Student: The target is a HIT domain-containing protein: METFRLDERLARDSVLVTRLGLCELRLQNDNRWPWLLLVPQRDGVSELFDLTPLDQAVLTFETNLVASALKEITGATKINVGALGNIVRQLHVHIIARNEGDTCWPGPIWGHGTAVPYAVGEKESLMKKISGAL

The starting binder is a nanobody: QVQLQESGGGLVQAGGSLRLSCAASGTISKFLEIGWYRQAPGKERELVAGIFRGGSTEYADSVKSRFTISRDNAKNTVYLQMNSLKPEDTAVYYCAAERTIREPFGYWGQGTQVTVSS

The two are predicted to dock like this:
Amino acid sequence: METFRLDERLARDSVLVTRLGLCELRLQNDNRWPWLLLVPQRDGVSELFDLTPLDQAVLTFETNLVASALKEITGATKINVGALGNIVRQLHVHIIARNEGDTCWPGPIWGHGTAVPYAVGEKESLMKKISGAL
Amino acid sequence: QVQLQESGGGLVQAGGSLRLSCAASGTISKFLEIGWYRQAPGKERELVAGIFRGGSTEYADSVKSRFTISRDNAKNTVYLQMNSLKPEDTAVYYCAAERTIREPFGYWGQGTQVTVSS
């Protein structure tokens, strides 16, 4: 049995919205974009191909479930999906709602500027709405 | 264009029950949240109960255990069962909906009066 442990930087910089079958769904603490993370609850996984084929299929399903819900509730122009991992090596998939004219549009958000944390209460309100949409 | 129409309000004695209905002209399963707000004279509108797209619910503390929200997606209707009514529940009750987080509560019905006499 694998013992899952969330990377301390993911724990520091995001908050748990809810747990799905495979992933923790987390909200990145940066109010510039509606920015979610999916973290497969599997120890020792850094790359997509480290997951079993079954878990890869489940990750795809959960990514689409969350991305479509996020697009609907935000009215986003597009959803950006990506996995980088150059700094935080634990596998985590970014799901970001993008609108024309948002910060750094049309460029990718990774590495842009400095995070702007959610105000008190704002984060909790958004988390409730995200989990309520699932 | 979604329209919301409330029904079921009226006069009731304290301790009684009423069931409010909100009929929508569009597909309610697409809304992030649909539910009920109320406004008593001289007070701000307050959330009473809401049901989210995913099926979870929320309630104002003052109505927990006494009120139940439910929905019927096939009929595009949301219901509020109000039990053990108190004079403090007297208000105009509005059906309200939020489609996206960018336009909070962008859709409102005209309201239905609920009056609870002692």
């Amino acid at each position: 049995m694998e013992t899952f442990r969330l990377d301390e930087r993911l724990a520091r910089d995001s908050v748990l919205v809810t747990r799905l079958g495979l992933c923790e769904l987390r909200l990145q603490n940066d109010n510039r974009w509606p920015w979610l993370l999916l973290v497969p609850q599997r120890d020792g996984v850094s790359e997509l191909f480290d997951l079993t084929p079954l878990d890869q299929a489940v990750l795809t399903f959960e990514t689409n479930l969350v991305a479509s819900a996020l697009k609907e509730i935000t009215g986003a122009t597009k959803i950006n999906v990506g996995a980088l991992g150059n700094i935080v090596r634990q596998l985590h998939v970014h799901i970001i709602a993008r609108n024309e004219g948002d910060t750094c549009w049309p460029g990718p958000i990774w590495g842009h500027g400095t995070a702007v944390p959610y105000a008190v209460g704002e984060k909790e309100s958004l988390m409730k709405k995200i989990s309520g949409a699932l | 264009q979604v329209q919301l129409q409330e029904s079921g309000g009226g006069l009731v004695q304290a301790g009684g029950s009423l069931r409010l209905s909100c009929a929508a002209s569009g597909t309610i399963s697409k809304f992030l949240e649909i539910g009920w707000y109320r406004q008593a004279p001289g007070k701000e509108r307050e959330l009473v109960a809401g049901i989210f797209r995913g099926g979870s619910t929320e309630y104002a503390d003052s109505v927990k255990s006494r009120f139940t929200i439910s929905r019927d997606n096939a009929k595009n209707t949301v219901y509020l069962q109000m039990n053990s009514l108190k004079p403090e529940d007297t208000a105009v009750y509005y059906c309200a909906a939020e489609r996206t987080i960018r336009e909070p509560f962008g859709y409102w019905g005209q309201g239905t009066q609920v009056t609870v006499s002692s």

Where do they meet?

Tutor: At target helix residues E72, I73, T74, K128, K129, G132 and A133, and loop residues G75, A76, N99 and L134. Numbering is sequential, including for the nanobody. All structures and binding effects here are computed, not measured. Each variant is compared with the template, the best design so far.

Student: Suppose someone swaps in R53→M and S56→T in the binder's CDR2. Is that an upgrade?

Tutor: Yes, a predicted upgrade, and both enter the template. R53 forms a salt bridge with target E72 and hydrogen bonds to the G132 and A133 backbone. M53 instead nestles against E72, I73 and A133, while binder R99 takes up a bridge to E72 and binder L32 leaves A133. Position 56 grazes G132 either way. Methionine may suit this partly nonpolar patch, but neither replacement is tested alone.

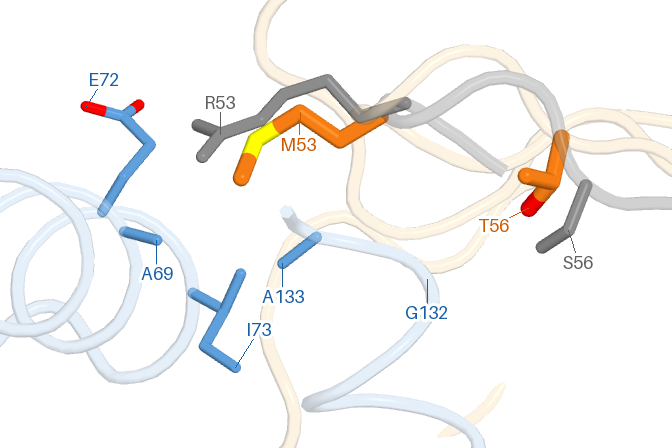
R53→M and S56→T near target E72, I73, G132 and A133, with old side chains gray, new ones orange and target residues blue. Only one of the repeated predictions is pictured each time, with dashes for its possible hydrogen bonds; a bond that most other predictions lack is treated as absent in the text.

Student: In what direction, if any, does R102→K in CDR3 move binding?

Tutor: Upward, in the prediction, so K102 stays. Lysine keeps arginine's hydrogen bond to the target's T74 backbone and adds one to target N99, perhaps because its smaller tip fits better there.

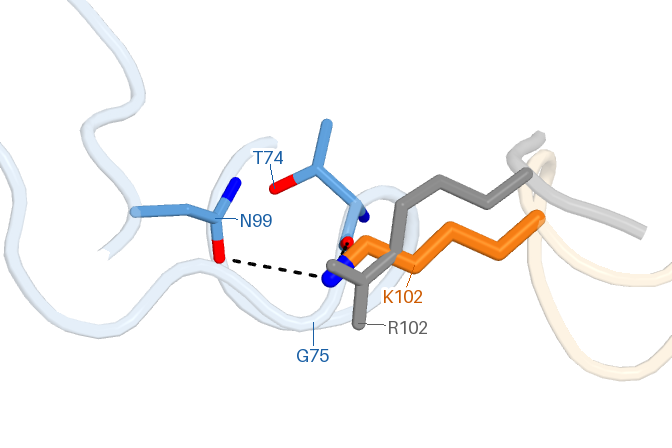
R102→K beside target T74, G75 and N99.

Student: Does T100→L with I101→L in CDR3 improve binding?

Tutor: No, predicted binding is far worse, with no reliable placement. In the template, T100 rests on target I73, while I101 bonds backbone to backbone with I73 and touches T74, L126 and K129. Leucine branches farther from the backbone than either, which may spoil the fit.

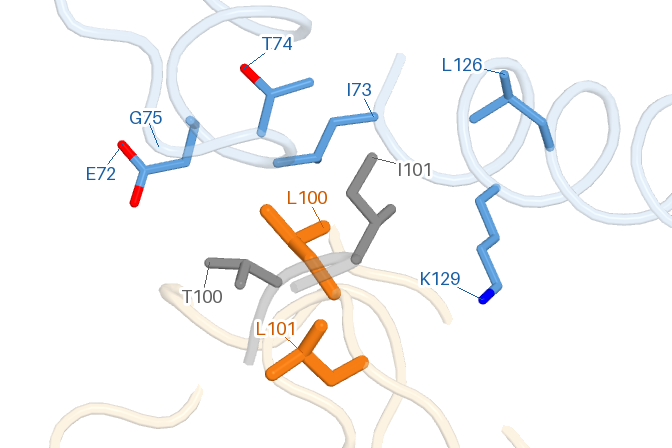
T100→L and I101→L overlaid on the template's pose, near target I73, T74, L126 and K129.

Student: Would L32→D in CDR1 be an upgrade?

Tutor: No, a large predicted downgrade. L32 lies against target I73 and K129, whereas the variant finds no dependable pose. Burying a charge beside I73 probably costs more than the nearby lysine repays.

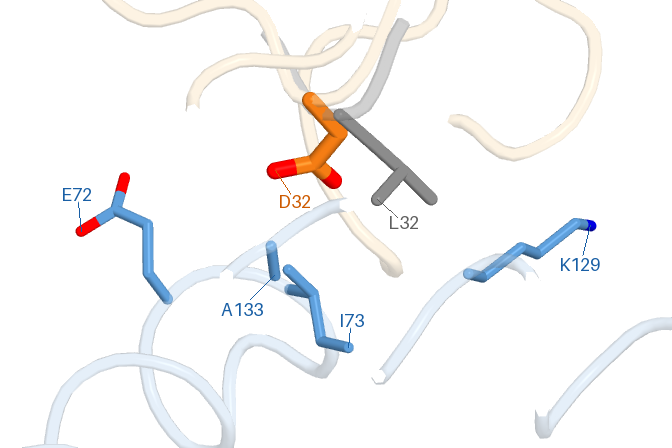
L32→D overlaid on the template's pose, near target I73 and K129.

Student: Which way does R99→K in CDR3 move binding?

Tutor: Predicted binding stays about level, and R99 remains. Its bridge to E72 is not steady in this template, and lysine makes no lasting contact either.

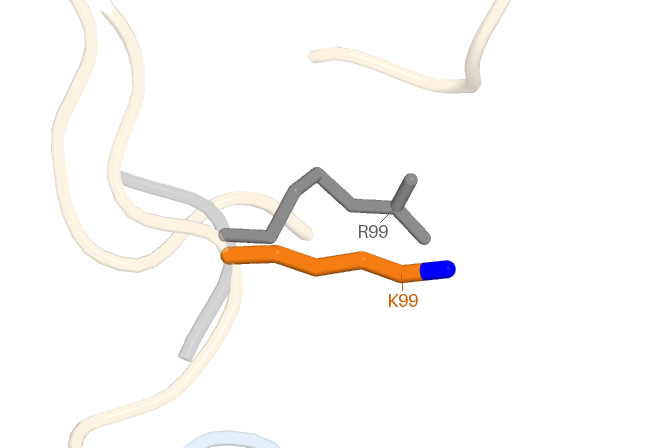
R99→K, with no target residue close enough to draw.

Student: Does combining I34→M in CDR1 with M53→P and G54→R in CDR2 help?

Tutor: No, modelled binding is far worse and the pose uncertain. I34 has no steady target contact, but M53 meets E72, I73 and A133, and G54 hydrogen bonds to G132 through their backbones. Proline might distort that loop, though the effects can't be separated.

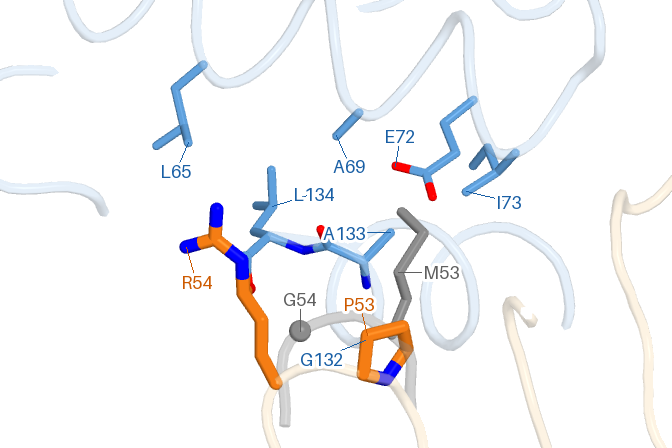
M53→P and G54→R near target E72, I73, G132 and A133.

Student: Suppose G54→R comes with I101→L instead. An upgrade?

Tutor: No, a predicted downgrade. Both backbone bonds survive, R54 adds contact with target G132, A133 and L134, and binder E98 presses against K129. But L101 trades T74 and K129 for I73, and binder T100 leaves I73. The altered CDR3 packing may outweigh the gains.

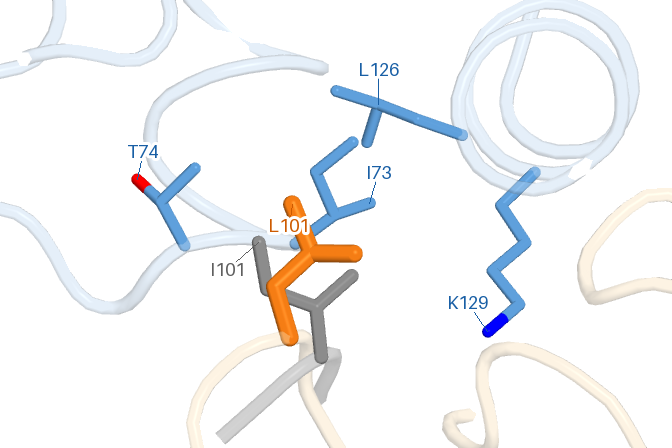
I101→L among target I73, T74, L126 and K129.

Student: Where does E58→F in CDR2 take binding?

Tutor: Sharply downward in the model, with no trustworthy pose. E58 forms a salt bridge with target K128, and an uncharged ring cannot supply that pairing.

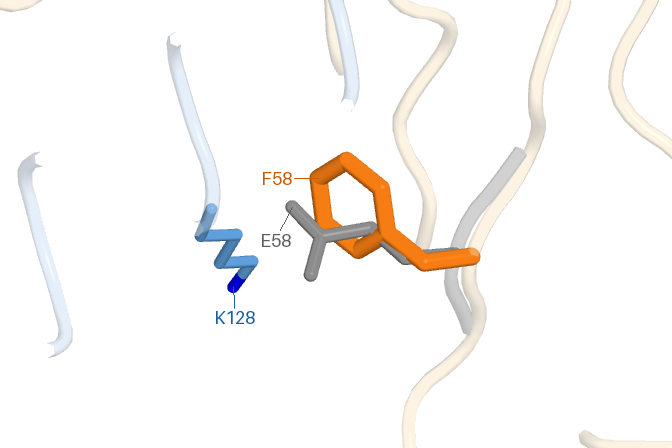
E58→F overlaid on the template's pose, beside target K128.

Student: Does F52→L in CDR2 improve binding?

Tutor: No, it is predicted to be far worse, and the docking becomes doubtful. F52 covers target K128 and G132. Leucine is also nonpolar, so reach or shape may be the trouble.

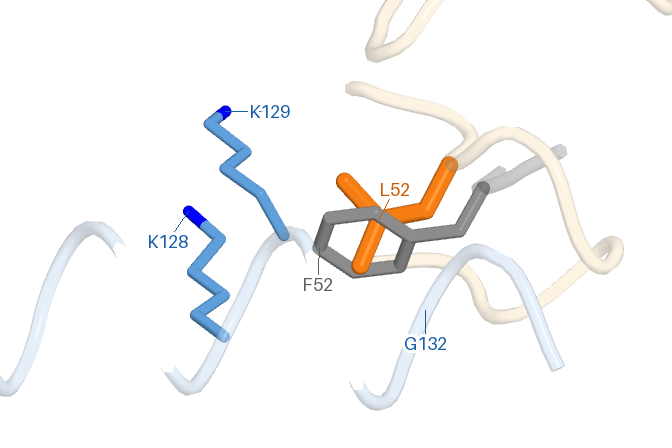
F52→L near target K128, K129 and G132.

Student: Suppose F52→L joins G54→H and E58→Q. Is that an upgrade?

Tutor: No, a steep predicted downgrade, without a settled pose. This disturbs the binder's contacts with both K128 and G132, including the charge pair. F52→L already does comparable harm alone, so we learn little about the others.

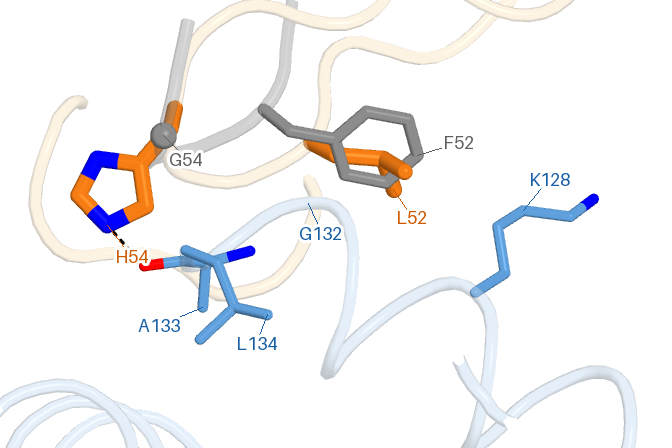
F52→L and G54→H near target K128, G132 and A133.

Student: In what direction does T56→L in CDR2 move binding?

Tutor: Downward, as computed. Threonine only brushes target G132, while leucine sits more fully against it. The contacts don't explain the decline.

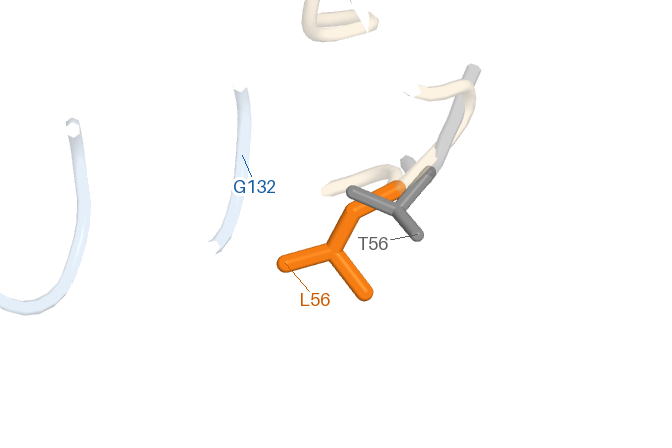
T56→L beside target G132.

Student: Do L32→P, F52→S and I101→P improve binding?

Tutor: No, predicted binding falls heavily, and no convincing complex forms. All three CDRs lose nonpolar side chains that meet the target around I73, K128 and K129. Proline also lacks a backbone NH, which could disrupt the bond from position 101 to I73.

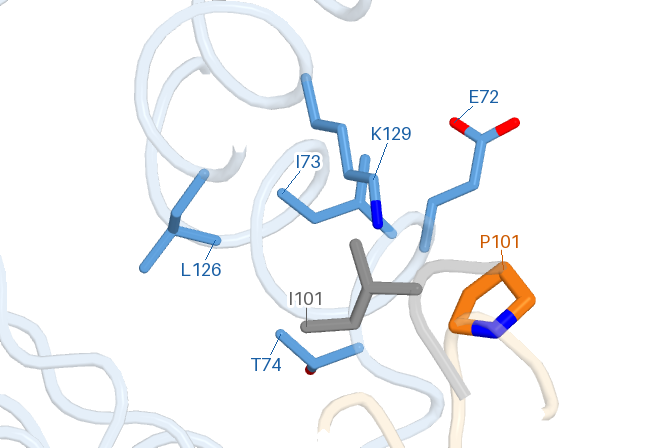
I101→P near target I73, T74, L126 and K129.

Student: Would G54→S, T56→G and E58→D be an upgrade?

Tutor: No, a large predicted downgrade, with the placement unresolved. G54 bonds to target G132, T56 skims it, and E58 pairs with K128. Aspartate keeps the charge but may fall short, and moving a glycine could reshape CDR2.

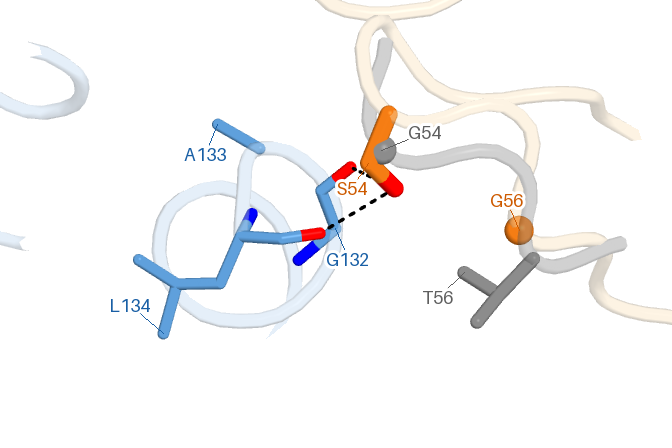
G54→S and T56→G near target G132, A133 and L134.

Student: Which way do G55→K in CDR2 and T100→V move binding?

Tutor: Far downward in the prediction, leaving no credible pose. G55 lightly touches target G132, and T100 leans on I73. The turn may need glycine's flexibility, or position 100 a polar group; this pair can't tell us which.

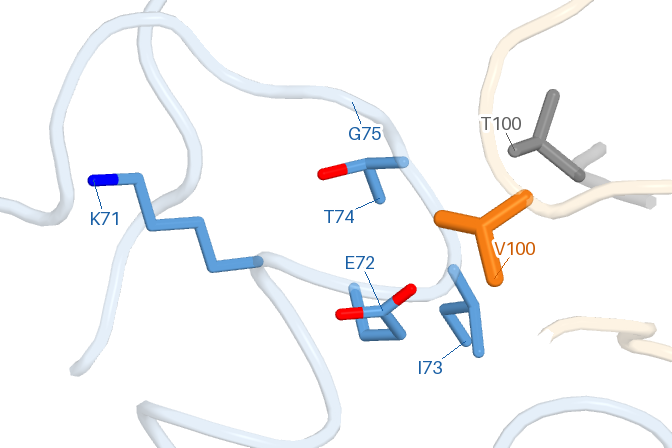
T100→V overlaid on the template's pose, near target E72, I73 and T74.

Student: Do L32→I, F52→M and T100→N improve binding?

Tutor: Yes, in the prediction, and all three join the template. I32 keeps target I73 and K129, and M52 keeps K128 and G132; perhaps flexible methionine reaches where leucine cannot. N100 gives up threonine's packing on I73 and just grazes E72 through G75. Elsewhere in the binder, K30 gains a salt bridge to E72, K102 gains packing and a backbone hydrogen bond at G75, and M53 leaves I73. The credit belongs to the set.

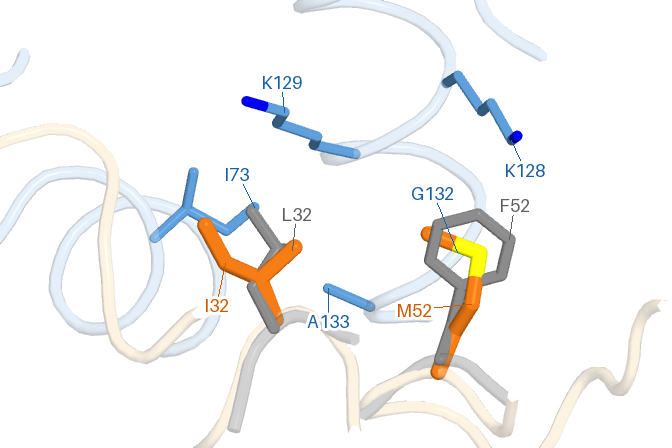
L32→I and F52→M near target I73, K128, K129 and G132.

Student: Suppose someone now swaps in I32→T. An upgrade?

Tutor: No, a predicted downgrade. Threonine keeps target K129 but loses I73. Binder M53 and N100 pick up I73, and M52 picks up K129, apparently without making up for the smaller, more polar side chain.

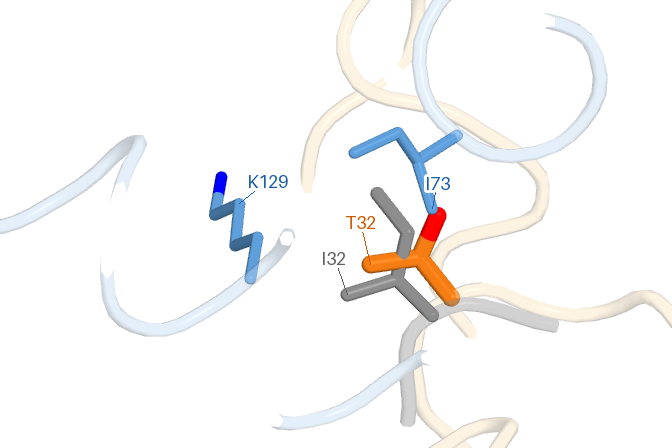
I32→T beside target I73 and K129.

Student: In what direction do G54→E, G55→N and, in CDR3, E98→Y move binding?

Tutor: Steeply downward, as modelled, with no secure pose. The glycines adjoining target G132 are gone, as is the acid that pairs with K129. Either loss could matter.

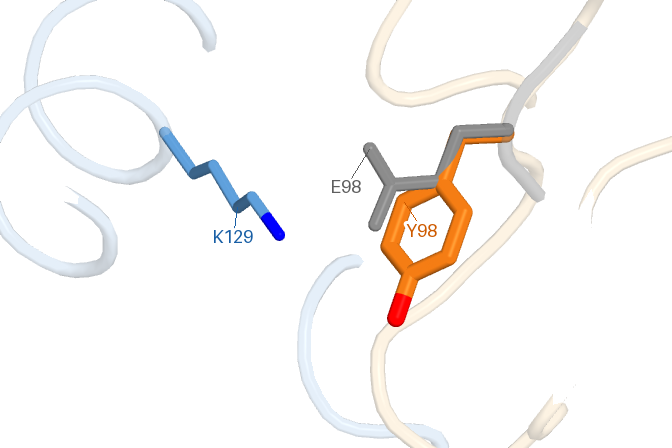
E98→Y overlaid on the template's pose, beside target K129.

Student: Which design is best overall?

Tutor: The one carrying L32→I, F52→M, R53→M, S56→T, T100→N and R102→K. It has a confident interface and is predicted to bind far better than the start: QVQLQESGGGLVQAGGSLRLSCAASGTISKFIEIGWYRQAPGKERELVAGIMMGGTTEYADSVKSRFTISRDNAKNTVYLQMNSLKPEDTAVYYCAAERNIKEPFGYWGQGTQVTVSS

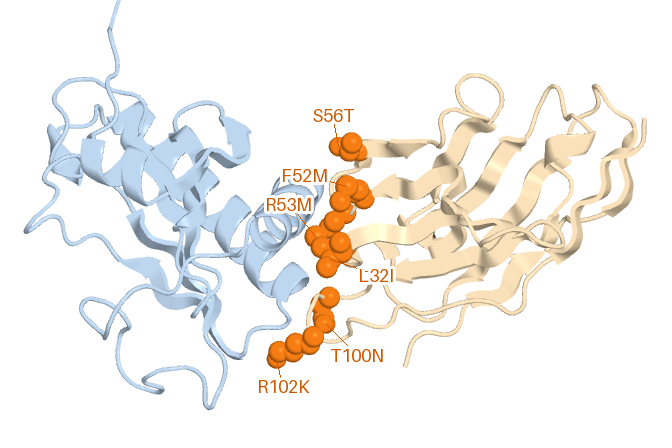
The final complex, with the target pale blue, the binder pale orange and side chains that differ from the start as orange spheres.

Student: So what does this target want from a binder?

Tutor: The predictions favor nonpolar packing flanked by charge pairs. That means isoleucine or leucine at binder position 32 against target I73 and K129, methionine or phenylalanine at 52 over K128 and G132, and M53 near A133. Binder G54 and I101 make the backbone bonds to G132 and I73. Binder E58 and E98 pair with K128 and K129, K30 and R99 pair with E72 in the final model, and K102 reaches G75 and N99.

They disfavor aspartate or threonine at 32, leucine at 52 or 56, and phenylalanine at 58. Prolines at contact positions, replacements for G54, G55 or E98, and nonpolar residues at 100 also fare poorly, though only combinations supply that evidence.